# A minibinder against FtsE

## The covered surface

The binder covers a surface of the cell division ATP-binding protein FtsE, from Alphaproteobacteria, formed mainly by helices and loops. It includes a hydrophobic helical patch, an arginine-rich helix and a loop that mixes acidic, polar and nonpolar side chains.

Target sequence: MIELEQVAYGYGTGTLLSGVTMSLAQGSFHFLTGPSGAGKTTLMKLCYGELVAEQGSVALFGQNVREMQRDDVADVRRRIGVVHQDCQFLDHLSLAENIMLPLTVSGRALHDPSELQELLAWVGLERQAHAKPPELSGGERQRAALARAVIMSPDVILADEPTGNVDWEMSVRLLQLLVELNRMGKTVMIATHDMNLIRSAKSQVQARVLRISNHQVASAGADL

Starting minibinder, 63 residues: MTKKEYIEKYLEEFKKHFPDLNKKEYKNVIKLFKGFDFDEKSDEKKFDKNFMIIFRLFFYINR

The predicted pose of the binder on its target:
């Protein structure tokens, strides 16, 4: 699904990531760990094509990012859902309208209108569908961000510190939703420094752990 | 500055970044501002925030 080979990136002034070789196979579940500032967010941005590698190559769904035309990049991005830690909403739109935004901006529609209600029920927000974002808790906003990331039925979900702003109960709830996506055949990677979240996941999913340290990415042991 | 004038200002910024913006895409973006009940005192910061949210999403999905 996503393949990095000898990737380097440093924002033009230094080295943040060097010699990074990794892959996200179809249907895999990964955690990406490492200390704050080690490059987790930068690596995620390389994986969904926001940043272009300074060295090495990134292939998304078998296509090298450097060789893509603009239309090809958009097609690929629609297959990758991203959950951001600092999720942002249009406060004048309802929760349901915010979740639909990817479809609205692309002029697309759901195959079946009931799919929105099923998605809302799945993330536990059916009673908040008409609420505005300022009326929502952080946990509700984060579950809405997940719903928005998956409304277009992507093949890959990348979650960047999705539990960083929520308590443990909500962290477990978000993890369960991401595990359910993986059980449906989706490819999932979660960037987090929360080792308790990773330990909690071991009973639910066969997860691989990648660690950023010293500018490189390596597999970590299954028992952290 | 009126709501219409703000929208036109930011759509010109859209066209600078996306010169191939078509009429359908324009309509899709415009409708996202219709529910923005711009209190006539709404500061530029709220409009800028909404524009950036829509701009980034449009880029990600369509470009």
């Amino acid at each position: 699904m996503i393949e990095l080979e000898q990737v380097a990136y440093g924002y033009g002034t230094g080295t943040l990531l060097s010699g990074v070789t990794m892959s996200l196979a179809q249907g895999s579940f990964h955690f990406l760990t490492g200390p704050s500032g080690a490059g987790k967010t930068t690596l995620m941005k390389l994986c969904y094509g926001e940043l272009v590698a300074e060295q090495g190559s990134v292939a998304l769904f078998g296509q090298n990012v450097r060789e893509m035309q603009r239309d090809d990049v958009a097609d690929v991005r629609r297959r990758i859902g991203v959950v951001h830690q600092d999720c942002q909403f249009l406060d004048h739109l309802s929760l349901a309208e915010n979740i639909m935004l990817p479809l609205t901006v692309s002029g697309r529609a759901l195959h079946d209108p009931s799919e929105l209600q099923e998605l809302l029920a799945w993330v536990g927000l059916e009673r908040q569908a008409h609420a505005k974002p300022p009326e929502l808790s952080g946990g509700e906003r984060q579950r809405a961000a997940l719903a928005r990331a998956v409304i277009m039925s992507p093949d890959v979900i990348l979650a960047d510190e999705p539990t960083g702003n929520v308590d443990w109960e909500m962290s477990v709830r978000l993890l369960q939703l991401l595990v359910e996506l993986n059980r449906m055949g989706k490819t999932v990677m979660i960037a987090t420094h929360d080792m308790n979240l990773i330990r909690s996941a071991k009973s639910q999913v066969q997860a691989r752990v990648l660690r950023i340290s010293n500018h490189q990415v390596a597999s970590a042991g299954a028992d952290l | 500055m009126t709501k219409k004038e703000y929208i036109e200002k930011y759509l010109e910024e859209f066209k600078k970044h996306f010169p191939d913006l078509n009429k359908k895409e324009y309509k899709n973006v415009i409708k996202l501002f219709k529910g923005f009940d711009f209190d006539e005192k709404s500061d530029e910061k709220k409009f800028d925030k909404n524009f950036m949210i829509i701009f980034r999403l449009f880029f990600y999905i369509n470009r």

All structures and binding outcomes here are predictions, with no affinity measurements behind them. Each variant is built on, and compared with, the best design so far, called the template. Changes come in groups, so their individual effects can only be inferred. Residues belong to the binder unless assigned to FtsE, the target.

## The hydrophobic patch and the loop beside it

The first variant is G35S/L57Y/Y60H. Gly35, in helix 2, grazes target His92. In helix 3, Leu57 rests on FtsE's hydrophobic patch of Leu101, Pro102 and Val105, and Tyr60 meets its Tyr48, Arg77, Ile80 and Val82. The variant outperforms the starting design in silico and becomes the template. Ser35 hydrogen-bonds to target His92, while Tyr57 still covers the patch and adds a hydrogen bond to target Arg148. His60 keeps the old partners except target Val82. The gain probably comes from adding polar bonds while preserving most of the packing.

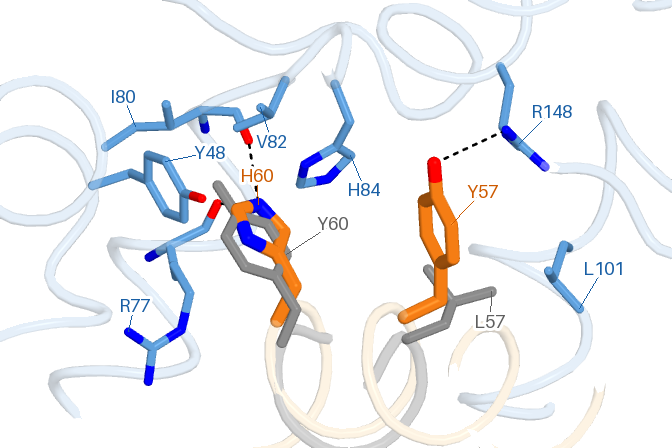
Y60H and L57Y near target Tyr48, Arg77, Leu101 and Arg148, with old side chains gray, new ones orange and target residues blue. The close-ups each come from a single predicted structure, whose polar contacts are dashed; the text goes by what most predictions agree on, which may be fewer bonds.

K49L/I53S/R56G alters the side of helix 3 facing the target's loop. Lys49 and Arg56 form salt bridges with FtsE's Asp91 and Asp86, respectively, and Ile53 lies against its Gln88, Phe89 and Leu90. Predicted binding is much weaker. Leu49 and Gly56 make no lasting contact, Ser53 only brushes target Gln88, and the binder shifts, probably because charge pairing and nonpolar bulk disappear together.

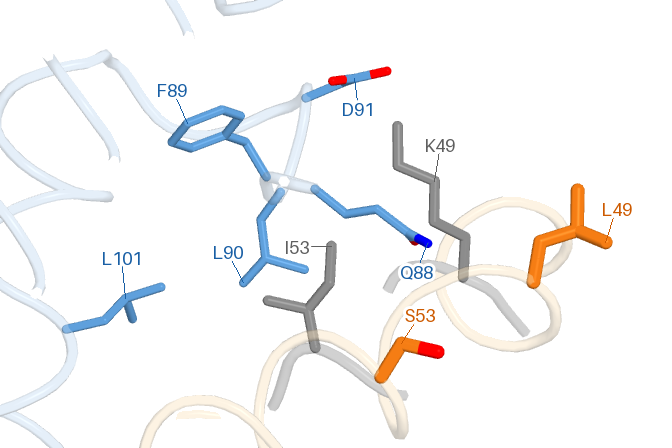
I53S and K49L beside target Gln88, Phe89, Leu90 and Asp91.

In L32M/N50D/F58I/F59E, the replaced residues touch FtsE at Leu101 and Thr104 (Leu32), Leu90 (Asn50), Val105 (Phe58), and Glu50 and Arg77 (Phe59). This variant underperforms badly in silico and cannot be placed reliably on the target. New carboxylates near target Asp91 and Glu50 may be repelled, although no contacts confirm this.

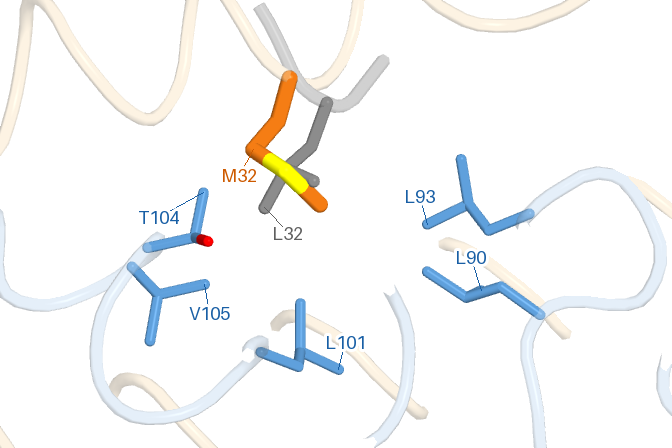
L32M with target Leu93, Leu101, Thr104 and Val105.

R56G/I61W/R63N replaces Arg56, the partner of target Asp86, and Ile61, which sits among target Arg78, Pro102, Val105 and Met152. It also replaces Arg63, which lies near the like-charged target Arg70. The combination is predicted to weaken binding greatly. Trp61 retains only target Arg78 and Pro102, Asn63 leans on target Arg70, and the salt bridges from positions 49 and 56 both vanish. These losses plausibly outweigh any relief of repulsion.

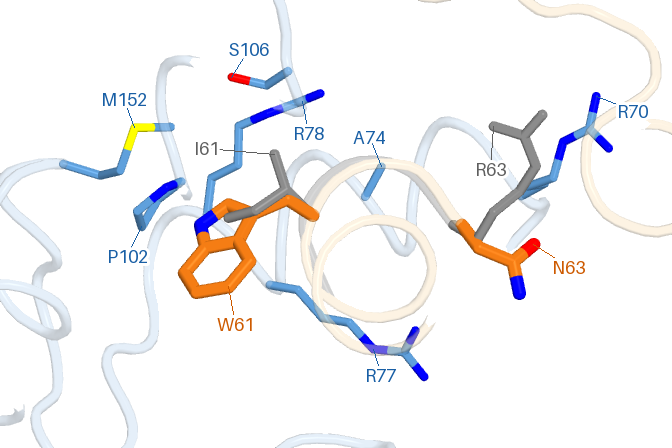
I61W and R63N among target Arg70, Arg78, Pro102 and Met152.

Next comes N28K/L32V/Y57F/R63E. Asn28 skims target residues 104 to 107, Leu32 meets target Leu101 and Thr104, Tyr57 bonds to target Arg148, and Arg63 faces target Arg70. The variant is predicted to bind far more weakly. Lys28 scarcely reaches FtsE, Val32 touches its Val105, and Phe57 keeps the packing but lacks the hydrogen bond. Glu63 pairs with target Arg70, but Asp20 loses its own bridge to that residue, and Ser35 its bonds to target His92. The missing hydrogen bonds are a likely cause.

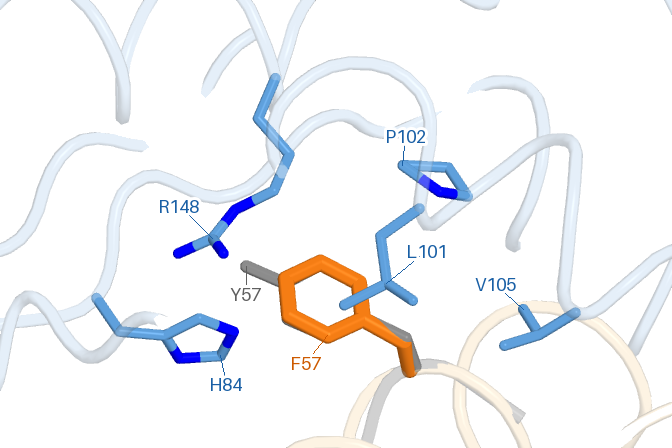
Y57F against target Leu101, Pro102, Val105 and Arg148.

L32R/R56M/Y57E/R63H changes Leu32 and Tyr57 on the hydrophobic patch, Arg56 at target Asp86 and Arg63 near target Arg70. These changes are expected to hurt severely, and no dependable binding geometry emerges. Burying charges against nonpolar side chains is costly and may contribute, as may methionine's inability to form a salt bridge.

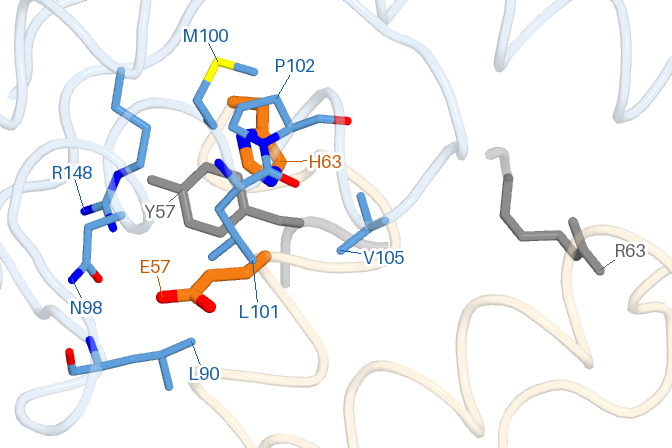
R63H and Y57E, with the variant laid onto the earlier design's pose, alongside target Leu101, Pro102, Val105 and Arg148.

## Around target His92, Arg70 and Arg148

In D37R/F58Y/H60Y, the original Asp37 contacts target His92, Phe58 contacts target Val105, and His60 bonds to the backbone of target Arg77 and Ile80. The variant underperforms the template by a wide margin in silico. Arg37 and Tyr58 make only glancing contact. Tyr60 regains target Val82 but hydrogen-bonds only to target Ile80. Loosening at several sites seems responsible, so the return to tyrosine cannot be blamed alone.

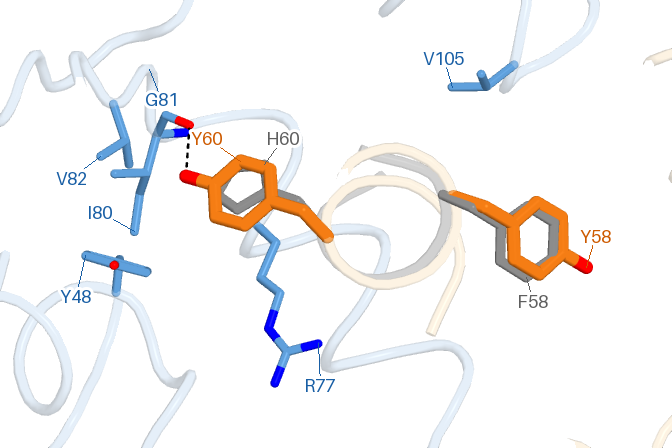
H60Y and F58Y near target Tyr48, Arg77, Ile80, Val82 and Val105.

D20I/N50Y/Y57S/R63I involves Asp20 and Arg63, both at target Arg70, along with Asn50 on target Leu90 and Tyr57 on the patch. Much weaker binding is predicted. The binder moves, bringing Ile20 to FtsE's Val73 and Ile63 to its Val65 and Met68, while Tyr50 stays on its Leu90. Ser57 hardly reaches target Arg148 and is probably too small to cover the patch.

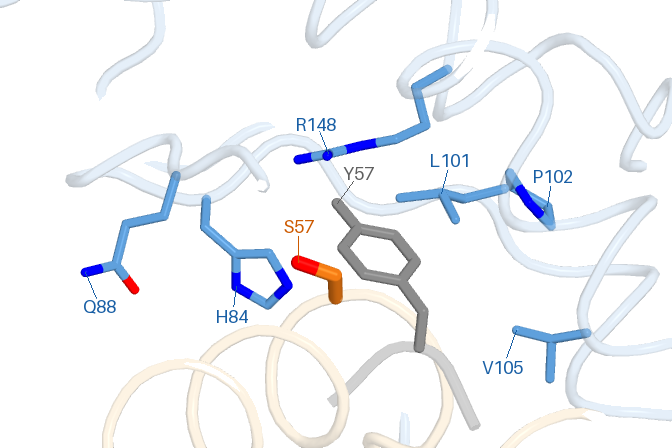
Y57S with target Leu101, Pro102, Val105 and Arg148.

K24Q/S35A/Y57A/I61M replaces Lys24, lightly touching target Ser106 and Gly107, and Ser35, Tyr57 and Ile61, which engage target His92, Arg148 and Arg78, respectively. The set is predicted to weaken binding sharply. Met61 preserves the isoleucine's contacts and Gln24 has no stable partner. Ala57 still meets target Leu101 and Val105, but both alanines lose their predecessors' hydrogen bonds, which, with the missing ring, likely explains the result.

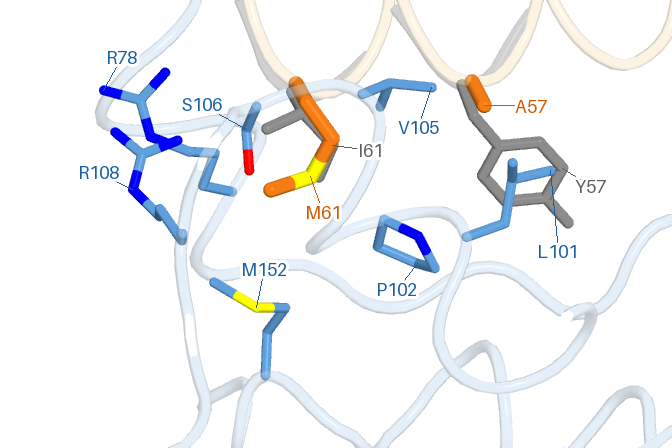
I61M and Y57A among target Arg78, Leu101, Pro102, Val105 and Met152.

With D37E/K49F/I53R/R63K, the affected contacts are Asp37 with target His92, Lys49 with target Asp91, Ile53 with target residues 88 to 90, and Arg63 with target Arg77. Predicted binding is far weaker. In a displaced binder, Glu37 and Phe49 disengage, Arg53 pairs with target Asp86, and Lys63 reaches target Arg66 and Met68. The new contacts apparently cannot replace the original fit along the loop.

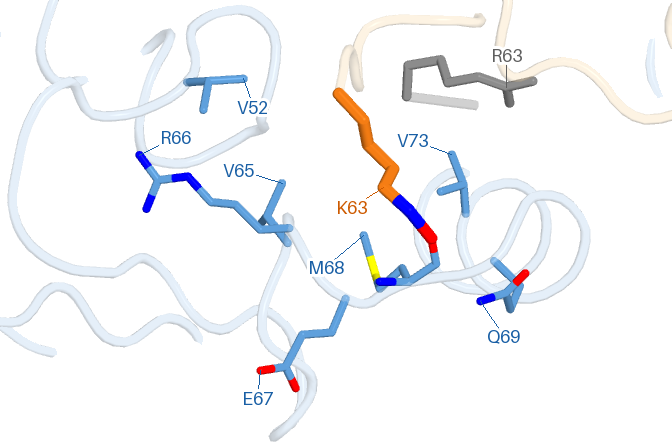
R63K, with the old binder laid onto the new pose, near target Val65, Arg66 and Met68.

## The rim of the patch and the binder's C-terminus

K24R/N28T/Y57R combines changes at Lys24 and Asn28, both loosely associated with target Ser106 and Gly107, with one at Tyr57 on the patch. It is expected to hurt greatly, and the complex cannot be modelled with confidence. One possible reason is that Arg57 would bring positive charge onto a nonpolar surface beside target Arg148.

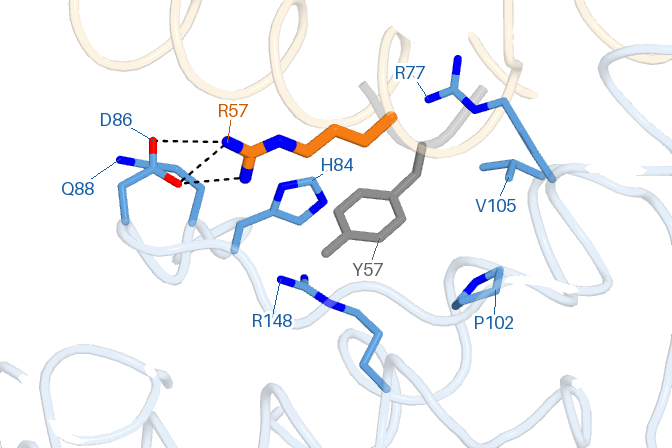
Y57R near target Asp86, Pro102, Val105 and Arg148.

K49E/N62R/R63E reverses the charges of Lys49, paired with target Asp91, and Arg63, near target Arg70. It also replaces Asn62, which bonds to the backbone of target Val105. The variant is predicted to bind much more weakly, and its placement is uncertain. Glu49 might repel target Asp91, and Arg62 the nearby target arginines.

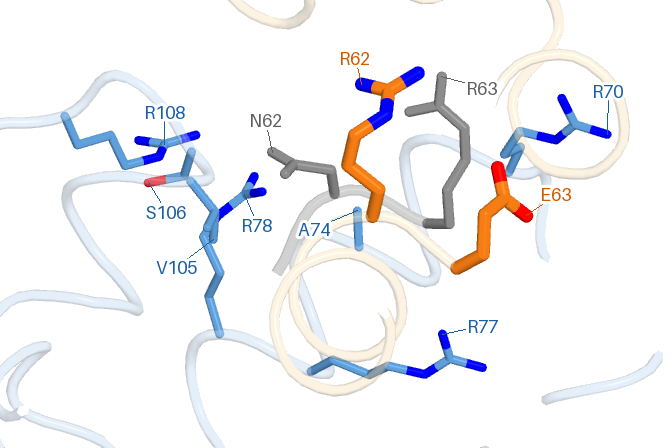
R63E and N62R beside target Arg70, Arg78, Val105 and Ser106.

In Y6L/N28I/I61Y/N62V, the original Tyr6 has no regular contact with FtsE and Asn28 only skirts it. Ile61 lies among target Arg78, Pro102, Val105 and Met152, and Asn62 meets target Val105 and Ser106. This variant is predicted to bind more tightly and becomes the template. Ile28 and Val62 both settle against target Val105, Tyr61 keeps the isoleucine's other partners, and Leu6 stays out of the interface. Better nonpolar coverage of the rim is a reasonable explanation, though Leu32 loses touch with target Leu101.

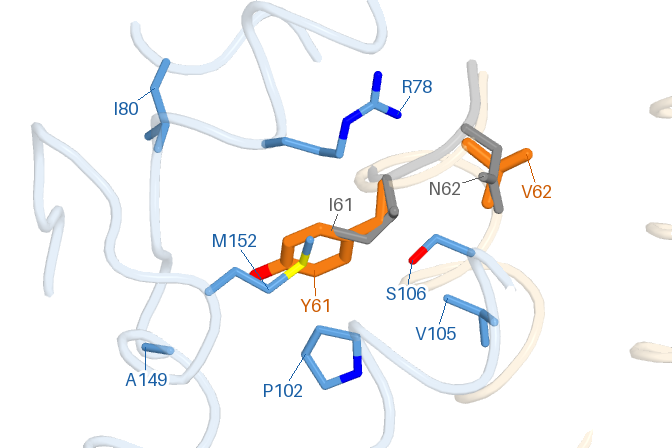
I61Y and N62V with target Arg78, Pro102, Val105, Ser106 and Met152.

K49M/I53K/Y57F/Y61L runs along helix 3, where Lys49 and Ile53 hold the target's loop, Tyr57 covers the patch and Tyr61 reaches target Met152. In silico it underperforms heavily, yielding no trustworthy arrangement of the two chains. Plausible causes include removing the charge that pairs with target Asp91 and the hydroxyl near target Arg148, and placing lysine against target Phe89 and Leu90.

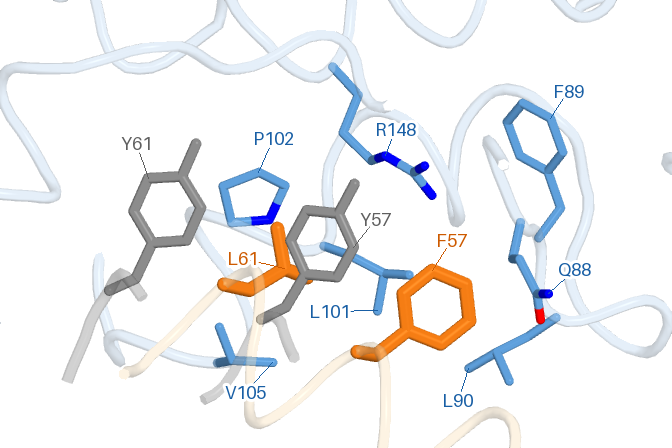
Y57F and Y61L shown with target Leu101, Pro102, Val105 and Arg148.

K24Q/F36K/Y61R/V62L alters Lys24, just touching target Gly107, and Phe36, resting on target His92, together with Tyr61 at target Arg78 and Val62 at target Val105. Predicted binding is much weaker, and the binder's position is unresolved. Contacts therefore offer no explanation, but Arg61 could repel target Arg78, and Lys36 lacks the ring that met target His92.

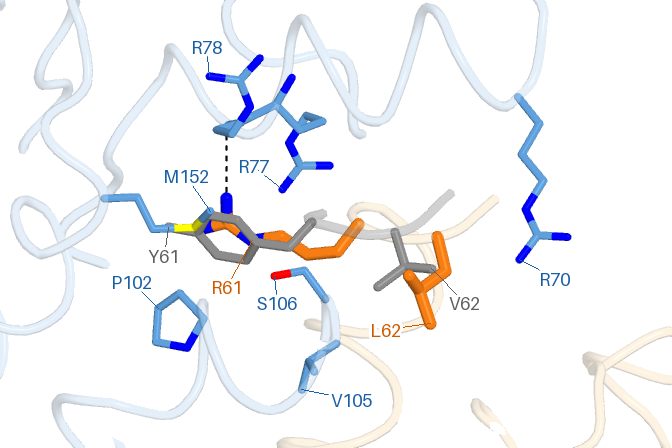
Y61R and V62L among target Arg78, Pro102, Val105 and Met152.

## The interface as a whole

The best design carries G35S/L57Y/Y60H and Y6L/N28I/I61Y/N62V, and is predicted to bind far more tightly than the starting one.

Final sequence: MTKKELIEKYLEEFKKHFPDLNKKEYKIVIKLFKSFDFDEKSDEKKFDKNFMIIFRYFFHYVR

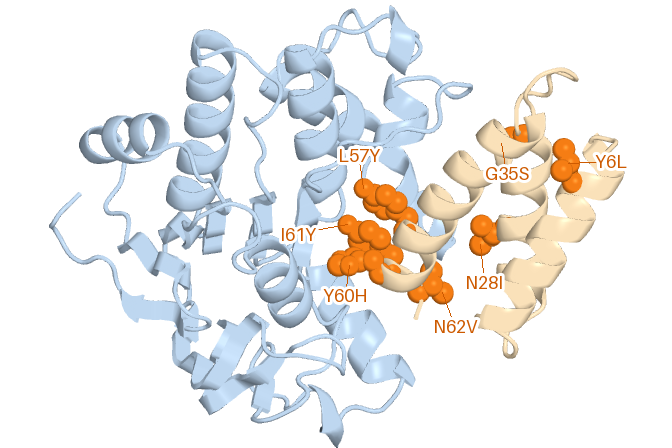
The final complex, with the target pale blue, the binder pale orange and side chains that differ from the start as orange spheres.

The predictions favor an interface carried by helix 3, with tyrosine at position 57 covering the hydrophobic patch and hydrogen-bonding to target Arg148. Along FtsE's loop, they favor nonpolar bulk at binder position 53, positive charges at 49 and 56 opposite the target's aspartates, and Ser35, Phe36 and Asp37 around target His92. At the edges, the preferred combination has Asp20 opposite target Arg70, histidine at 60 bonding to the target's backbone, tyrosine at 61, and branched nonpolar side chains at 28, 32 and 62.

Although no change is tested alone, the predictions argue against small or charged residues at 57, charges at 32 or 53, and loss of the salt bridges to the loop. They also caution against gaining a new salt bridge at the expense of existing packing and hydrogen bonds.